Engineer: Which surface of the target does the binder cover?

Analyst: A patch of beta strands and adjoining loops on a DUF1508 domain-containing protein from Bordetella. Nothing here is measured in a lab: structures and outcomes alike are computed.

Engineer: The target sequence is MGEAETDWRQADDYYWAGAPGWTICRVWVGGAYRYELWHTRDGVGRMVGSRASFQGAVALFEQQAKG

The starting antibody Fv is VH: QVQLPESGPRLVKPSETLSLTCSVSGESINNSNLSWTWIRQHPGKGLEWIGNILYSGSSYYSPSLKTRLTISIDTSKNQFYLRLNSATAADTAVYYCARVDTIRYTGGLLVDLMDVWGQGTTVTVSS VL: DIVMTQSPLSLPVTPGEPASISCRSSQSLVLQGIYLMLDWYLQKPGQSPQLLIYLASIRFSGVPDRFSGSGSGTYFTLKISRVEAEDVGVYYCMQSRFPPPTFGQGTKVEIK

The two are predicted to dock like this:
Amino acid sequence: MGEAETDWRQADDYYWAGAPGWTICRVWVGGAYRYELWHTRDGVGRMVGSRASFQGAVALFEQQAKG
Amino acid sequence: QVQLPESGPRLVKPSETLSLTCSVSGESINNSNLSWTWIRQHPGKGLEWIGNILYSGSSYYSPSLKTRLTISIDTSKNQFYLRLNSATAADTAVYYCARVDTIRYTGGLLVDLMDVWGQGTTVTVSS
Amino acid sequence: DIVMTQSPLSLPVTPGEPASISCRSSQSLVLQGIYLMLDWYLQKPGQSPQLLIYLASIRFSGVPDRFSGSGSGTYFTLKISRVEAEDVGVYYCMQSRFPPPTFGQGTKVEIK
Repeated sequence: MGEAETDWRQADDYYWAGAPGWTICRVWVGGAYRYELWHTRDGVGRMVGSRASFQGAVALFEQQAKG
Repeated sequence: QVQLPESGPRLVKPSETLSLTCSVSGESINNSNLSWTWIRQHPGKGLEWIGNILYSGSSYYSPSLKTRLTISIDTSKNQFYLRLNSATAADTAVYYCARVDTIRYTGGLLVDLMDVWGQGTTVTVSS
Repeated sequence: DIVMTQSPLSLPVTPGEPASISCRSSQSLVLQGIYLMLDWYLQKPGQSPQLLIYLASIRFSGVPDRFSGSGSGTYFTLKISRVEAEDVGVYYCMQSRFPPPTFGQGTKVEIK
């Protein structure tokens, strides 16, 4: 998906920045890699959810953006 | 009381396979919130993370050992295993198994706690 | 792999004195701008390692409050406000931000 790639800018090997306040990070936790979707508002970050792939985390963001 | 005794041969000849068992007691190894880890400590040196395994059999291996390493799990015996092929003197170490508990912290952060360790078993690779 | 470098490697202390151990990482251990993915372990003589501190500053259950941790992206400190005889052993930092988890080389704390 060209728009998904252009909507998410990779800041380093483990971080992607999307819409203002939204990031995806690749983390090692629970014995596996996970792609975590985070939302930061007023300096407070919350993990919205995690998925096994980057594309899965982007899809999770798209569900949040509709709501 | 959770305990993780390690067992296996204490002497391994070069080129042979180093094989160890971690026997878990006091809880079920079949638990999606836990992962199971091998760590070793070389003589007079620090700790080295070797790899892990989940109850599902999914595993991750240290890149330096990946080509020689197999970690496996048997949930019916409540045990997990280490096999390191083509042993050399550099594999001489105290081997530990350890439990990793994944907890939820503030903001939804997941944190791994390596909170229970076995007593360690010394393996010597020598002619 | 992320290199973890500890200082000092040997730390002789008198009981009742404070002790300070540092740990430096080859890359930042920050997650989401604020979480420091750095743990501390103690291996007492003849024993297995035991978890002391996680997230750079949070004491694990049962760890006395004389132990404290702090740090920034690449530099971390473990402090013992008043060393007791039971605190002797080798202290390791470990990073958990990037696999494989990697340990510092250890700091041996002993009574002089």

Numbering is sequential along each chain. What happens in a variant with VH N to T at position 52, G to L at 107 and L to N at 110, plus VL Q to I at 32?

Analyst: It is computed to be strongly unfavorable, with no reliable pose. In the parent sequence, the best design so far, VH N52 and G107 hydrogen-bond to the backbone of target G31 and M47 respectively. VH L110 rests on target V29 and M47, and VL Q32 bonds to target Y15 and T23. No single mutation can be blamed.

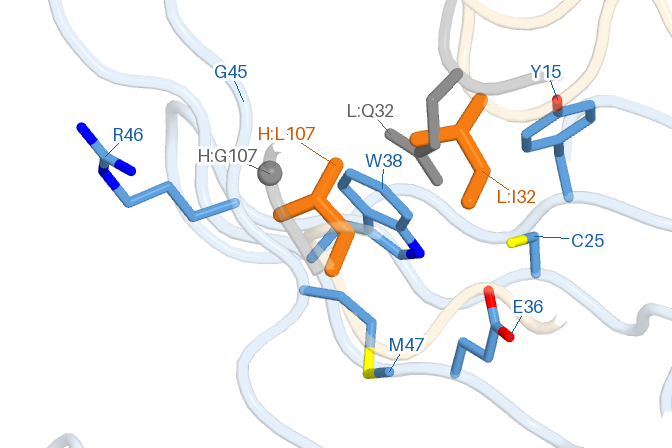
VL Q to I at 32 and VH G to L at 107, overlaid on the parent's pose near target Y15, W38 and M47, with old side chains gray, new ones orange and target residues blue. These views use one predicted model apiece and draw its polar contacts as dashes; the text counts only contacts that most of the models share.

Engineer: How about VH L to F at 54, G to S at 108 and L to I at 109, with VL L to Q at 31?

Analyst: That set is computed to be very unfavorable. VH L109 lies against target W38, and VL L31 against target C25 and V27, while the other two only graze the target. Disturbing those hydrophobic contacts may matter, but the variant has no dependable pose to show it.

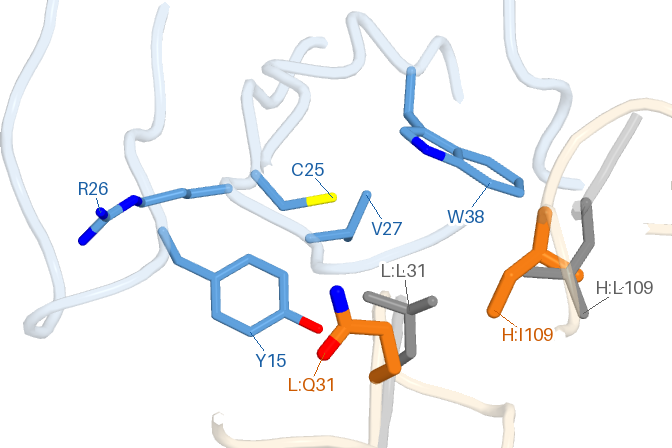
VL L to Q at 31 and VH L to I at 109, overlaid on the parent's pose near target C25, V27 and W38.

Engineer: And VH N to K at position 52 alone?

Analyst: The computed effect is heavily unfavorable. The asparagine in CDR-H2 bonds to the backbone of target G31. Lysine is longer and charged and may not fit there, though its placement is uncertain.

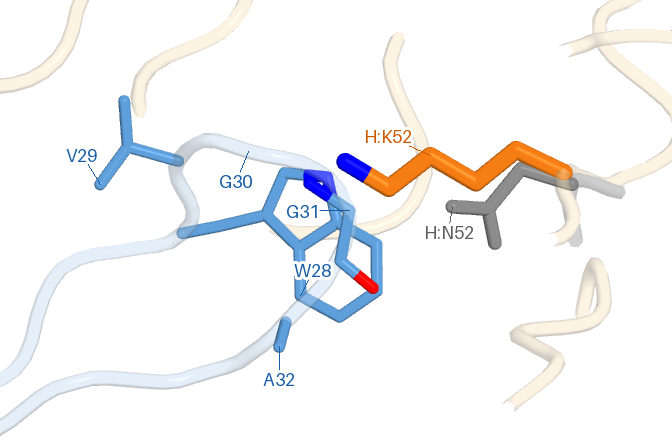
VH N to K at 52, overlaid on the parent's pose near target G30 and G31.

Engineer: What about VH Y to Q at 60, T to A at 102 and L to F at 110, with VL F to G at 98?

Analyst: Together they are computed to be strongly unfavorable, leaving no trustworthy pose. The original residues contact target W28, G30, V29 with M47, and Y14, respectively. Removing two aromatic rings could be costly, but the effects cannot be separated.

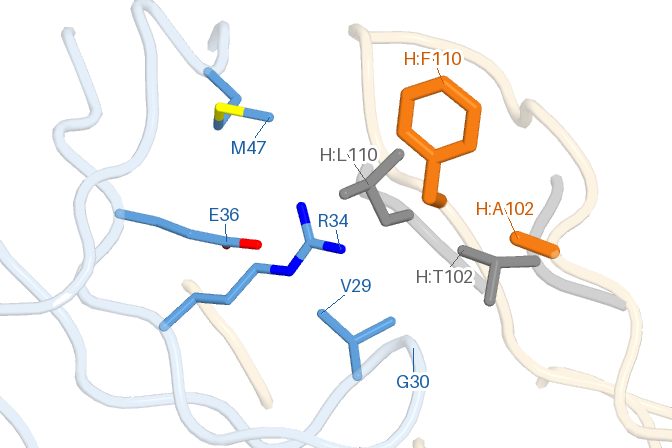
VH L to F at 110 and T to A at 102, overlaid on the parent's pose near target V29, G30 and M47.

Engineer: What does VH Y to I at position 60 do?

Analyst: It is computed to be plainly unfavorable. The tyrosine in CDR-H2 sits against target W28. A branched side chain probably matches tryptophan's flat ring less well, although the new pose is too uncertain to confirm that.

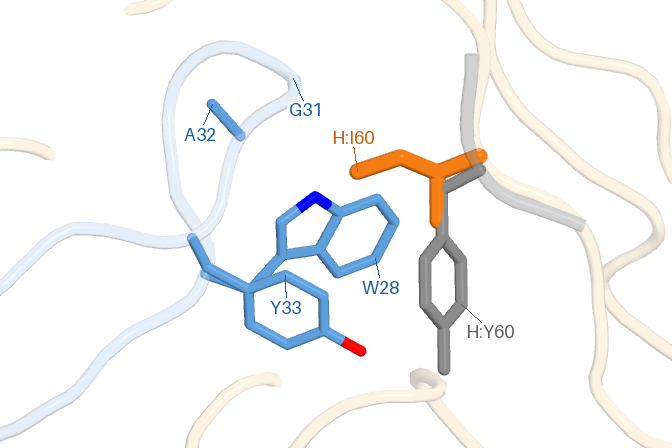
VH Y to I at 60, near target W28 and Y33.

Engineer: And VH G to N at position 108?

Analyst: The mutation is computed to be highly unfavorable, and the pose becomes unreliable. This CDR-H3 glycine only brushes target M47, so contacts don't explain the result. The loop may need glycine's small size or backbone freedom.

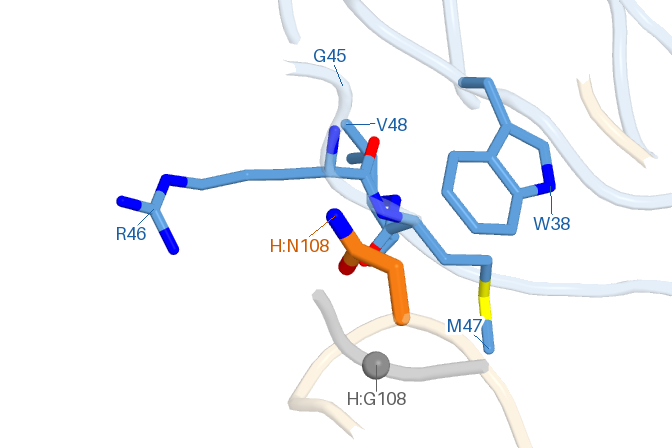
VH G to N at 108, overlaid on the parent's pose near target R46 and M47.

Engineer: Take VH Y to L at 60 and T to I at 102, with VL V to H at 30 and F to H at 98.

Analyst: This variant is computed to be strongly unfavorable, with no clear placement. It alters the parent's contacts with target W28, G30 and Y14, plus a marginal one between VL V30 and target Y15. Which matters most is unresolved.

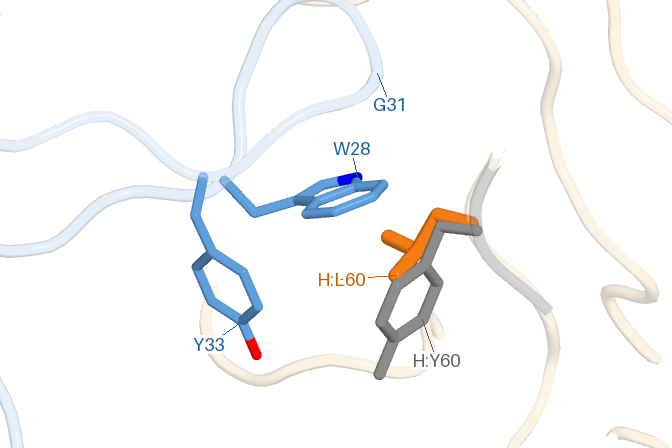
VH Y to L at 60, overlaid on the parent's pose near target W28.

Engineer: What about VH Y to Q at 60 and T to I at 102, with VL Y to S at 35 and F to L at 98?

Analyst: The combination is computed to be very unfavorable. It removes three rings that meet target aromatics: VH Y60 on W28, VL Y35 on W38 and VL F98 on Y14. Lost packing is a plausible cause, but no credible pose emerges.

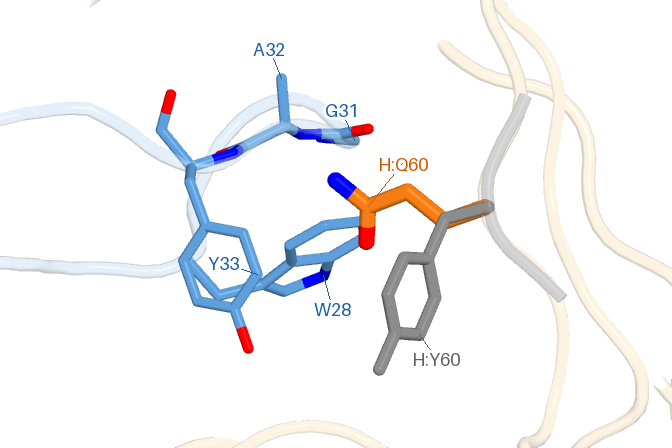
VH Y to Q at 60, overlaid on the parent's pose near target W28.

Engineer: How does VH N to V at position 52 fare?

Analyst: It is computed to be strongly unfavorable, with an uncertain pose. Valine is compact but branches near the backbone and cannot make asparagine's side-chain bond to target G31. Shape or polarity could be responsible.

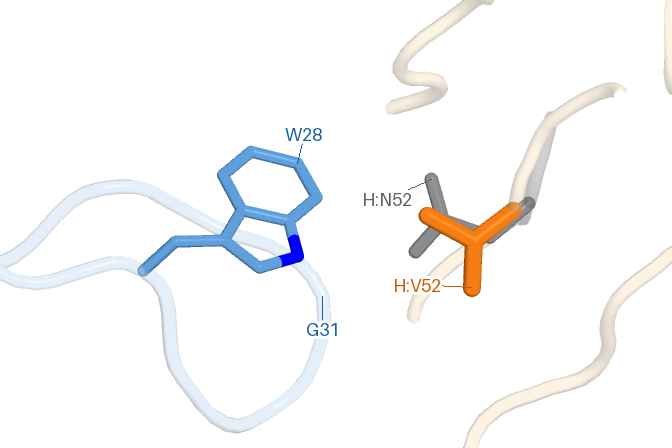
VH N to V at 52, overlaid on the parent's pose near target W28 and G31.

Engineer: And VH S to T at position 35?

Analyst: That is computed to be strongly favorable, and the variant becomes the parent sequence. The CDR-H1 serine hardly reaches target G30 and G31, whereas threonine hydrogen-bonds to the G30 backbone. Its extra methyl may help orient the hydroxyl. The gain comes despite VH N52 losing its bond to target G31 and VH T102 its contact with target G30.

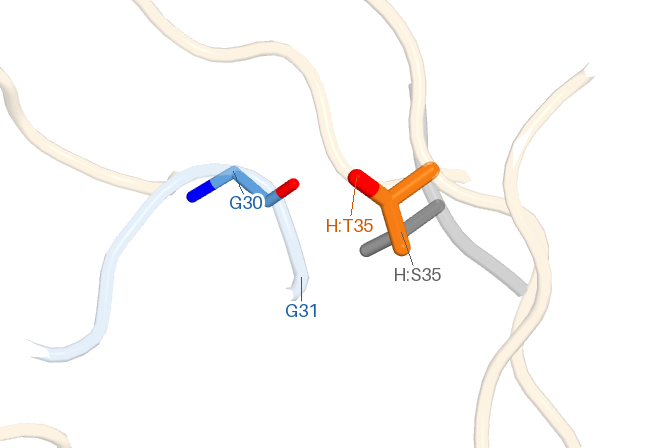
VH S to T at 35, near target G30 and G31.

Engineer: What follows from VH Y to N at position 60?

Analyst: The result is computed to be clearly unfavorable. Asparagine still touches target W28 and adds a bond to the target's G31 backbone, while VL Q32 gains a backbone bond to target Y15. However, VH T35 loses its bond to target G30. The new bonds apparently don't make up for that and the missing ring.

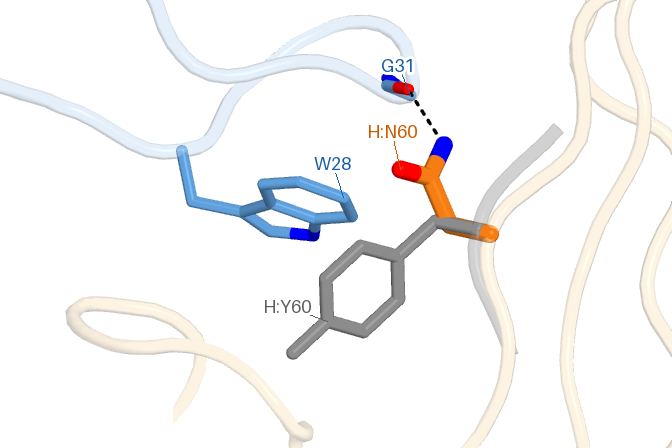
VH Y to N at 60, near target W28 and G31.

Engineer: And VH L to R at position 110?

Analyst: Arginine is computed to be heavily unfavorable and gives no convincing pose. The CDR-H3 leucine covers target V29 and M47, a nonpolar patch that probably suits a long, charged side chain poorly.

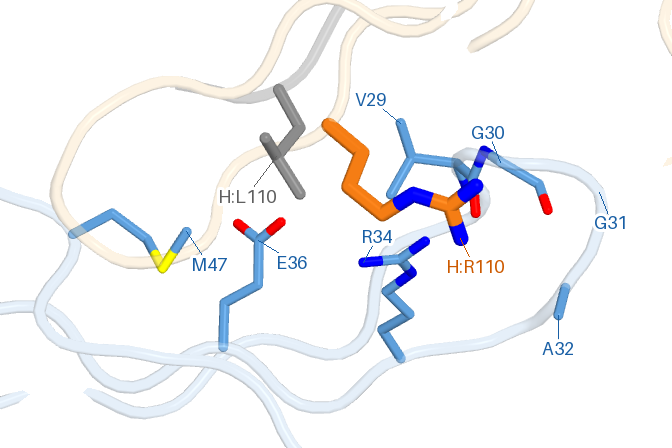
VH L to R at 110, overlaid on the parent's pose near target V29 and M47.

Engineer: What about VL Q to M at position 32?

Analyst: It is computed to be plainly favorable and is carried forward. In the current parent, this CDR-L1 glutamine rests on target C25 and W38 without its earlier hydrogen bonds. Methionine keeps both contacts, also lies against target Y15 and T23, and bonds to Y15 through its backbone. A flexible, nonpolar side chain seems to fill this site better.

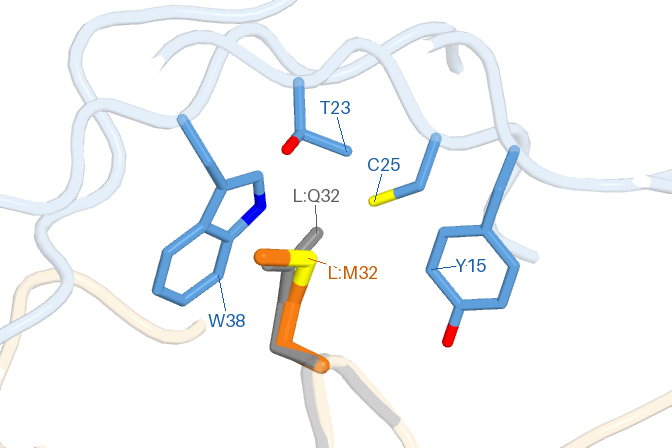
VL Q to M at 32, near target Y15, T23, C25 and W38.

Engineer: Take VH Y to W at 60 and D to G at 112, with VL V to H at 30 and F to L at 98.

Analyst: These are computed to be strongly unfavorable together, with no reliable pose. VH D112 touches target V29 and bonds to the target's G30 backbone, which glycine has no side chain to do. The partners of target W28, Y15 and Y14 change too, so the cause stays open.

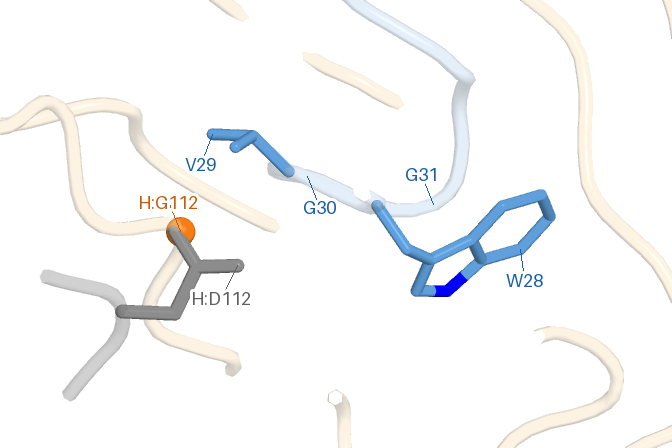
VH D to G at 112, near target V29 and G30.

Engineer: What about VH G to L at 107, with VL I to Q at 34, Y to F at 35 and P to A at 99?

Analyst: This set is computed to be clearly favorable and becomes the parent sequence. VH L107 keeps the backbone bond to target M47 and adds packing against target V44 and R46. VL Q34 bonds to the backbone of target G45, where isoleucine has no steady contact, and VL F35 stays on target W38. VL A99 still meets target W28 and Y33 and adds a backbone bond to Y33, perhaps through the amide hydrogen that proline lacks.

Elsewhere, VL V30 and R97 gain bonds to target Y15 and R26, and VL P101 meets target W28. VH T35 loses its bond to target G30, and VH L110 leaves target V29. No mutation earns the credit alone, and VH L107 also appears in the unfavorable first variant, so context matters.

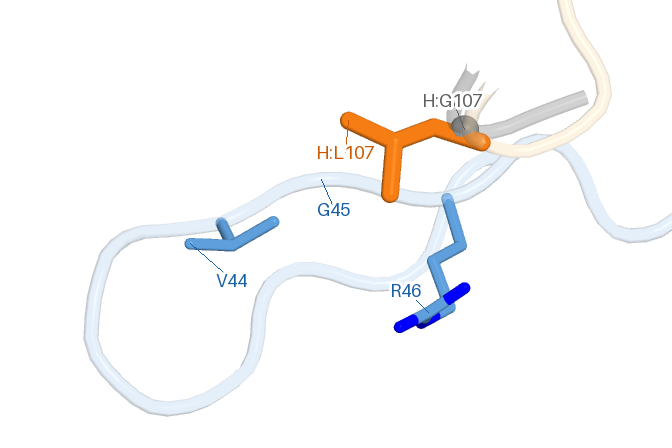
VH G to L at 107, near target V44, G45 and R46.

Engineer: And VH N to F at position 52?

Analyst: It is computed to be strongly unfavorable, without a dependable pose. The asparagine now only grazes target W28 and G31, so a lost bond to the target cannot explain it. Since lysine and valine also fare badly, the position may need a small polar residue for local fit.

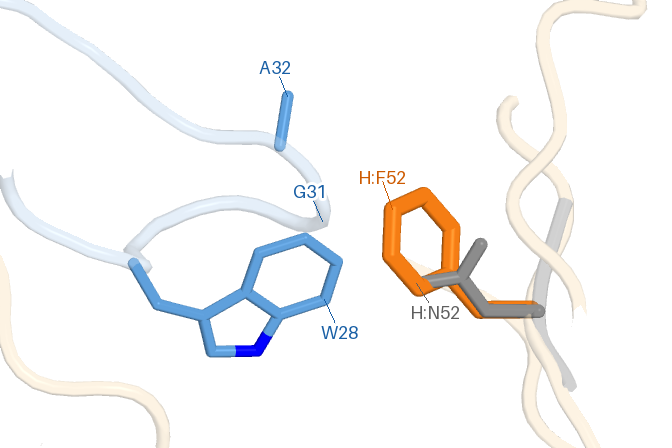
VH N to F at 52, overlaid on the parent's pose near target W28 and G31.

Engineer: Which design comes out best overall?

Analyst: The one carrying VH T35 and L107 with VL M32, Q34, F35 and A99. It is computed to be far more favorable than the start, with a confidently modelled interface in which VH T35 rests on target G31.

Its sequence is VH: QVQLPESGPRLVKPSETLSLTCSVSGESINNSNLTWTWIRQHPGKGLEWIGNILYSGSSYYSPSLKTRLTISIDTSKNQFYLRLNSATAADTAVYYCARVDTIRYTLGLLVDLMDVWGQGTTVTVSS VL: DIVMTQSPLSLPVTPGEPASISCRSSQSLVLMGQFLMLDWYLQKPGQSPQLLIYLASIRFSGVPDRFSGSGSGTYFTLKISRVEAEDVGVYYCMQSRFAPPTFGQGTKVEIK

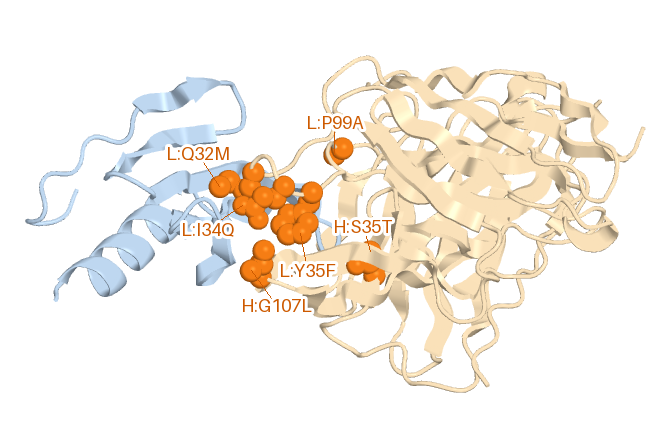
The final complex, with the target pale blue, the binder pale orange and side chains that differ from the start as orange spheres.

Engineer: What does this target want from a binder?

Analyst: The predictions favor nonpolar cover for its aromatic and hydrophobic residues. VH Y60 and framework W49 meet target W28 alongside VL A99 and P101, while VH L109 and VL F35 meet target W38. VL F98 covers target Y14, VL L31 target V27, and VH L110 target M47. A flexible methionine at VL 32 suits the site formed by target Y15, T23, C25 and W38.

They also favor threonine at VH 35 and partners for the target's exposed backbone: VH D112 for G30, VL Q34 for G45, VL R97 for R26, and the main chain of VH L107 for M47. They disfavor replacing VH N52 or G108, putting arginine at VH 110, and trading the ring of VH Y60 for a smaller side chain, even one that adds a hydrogen bond.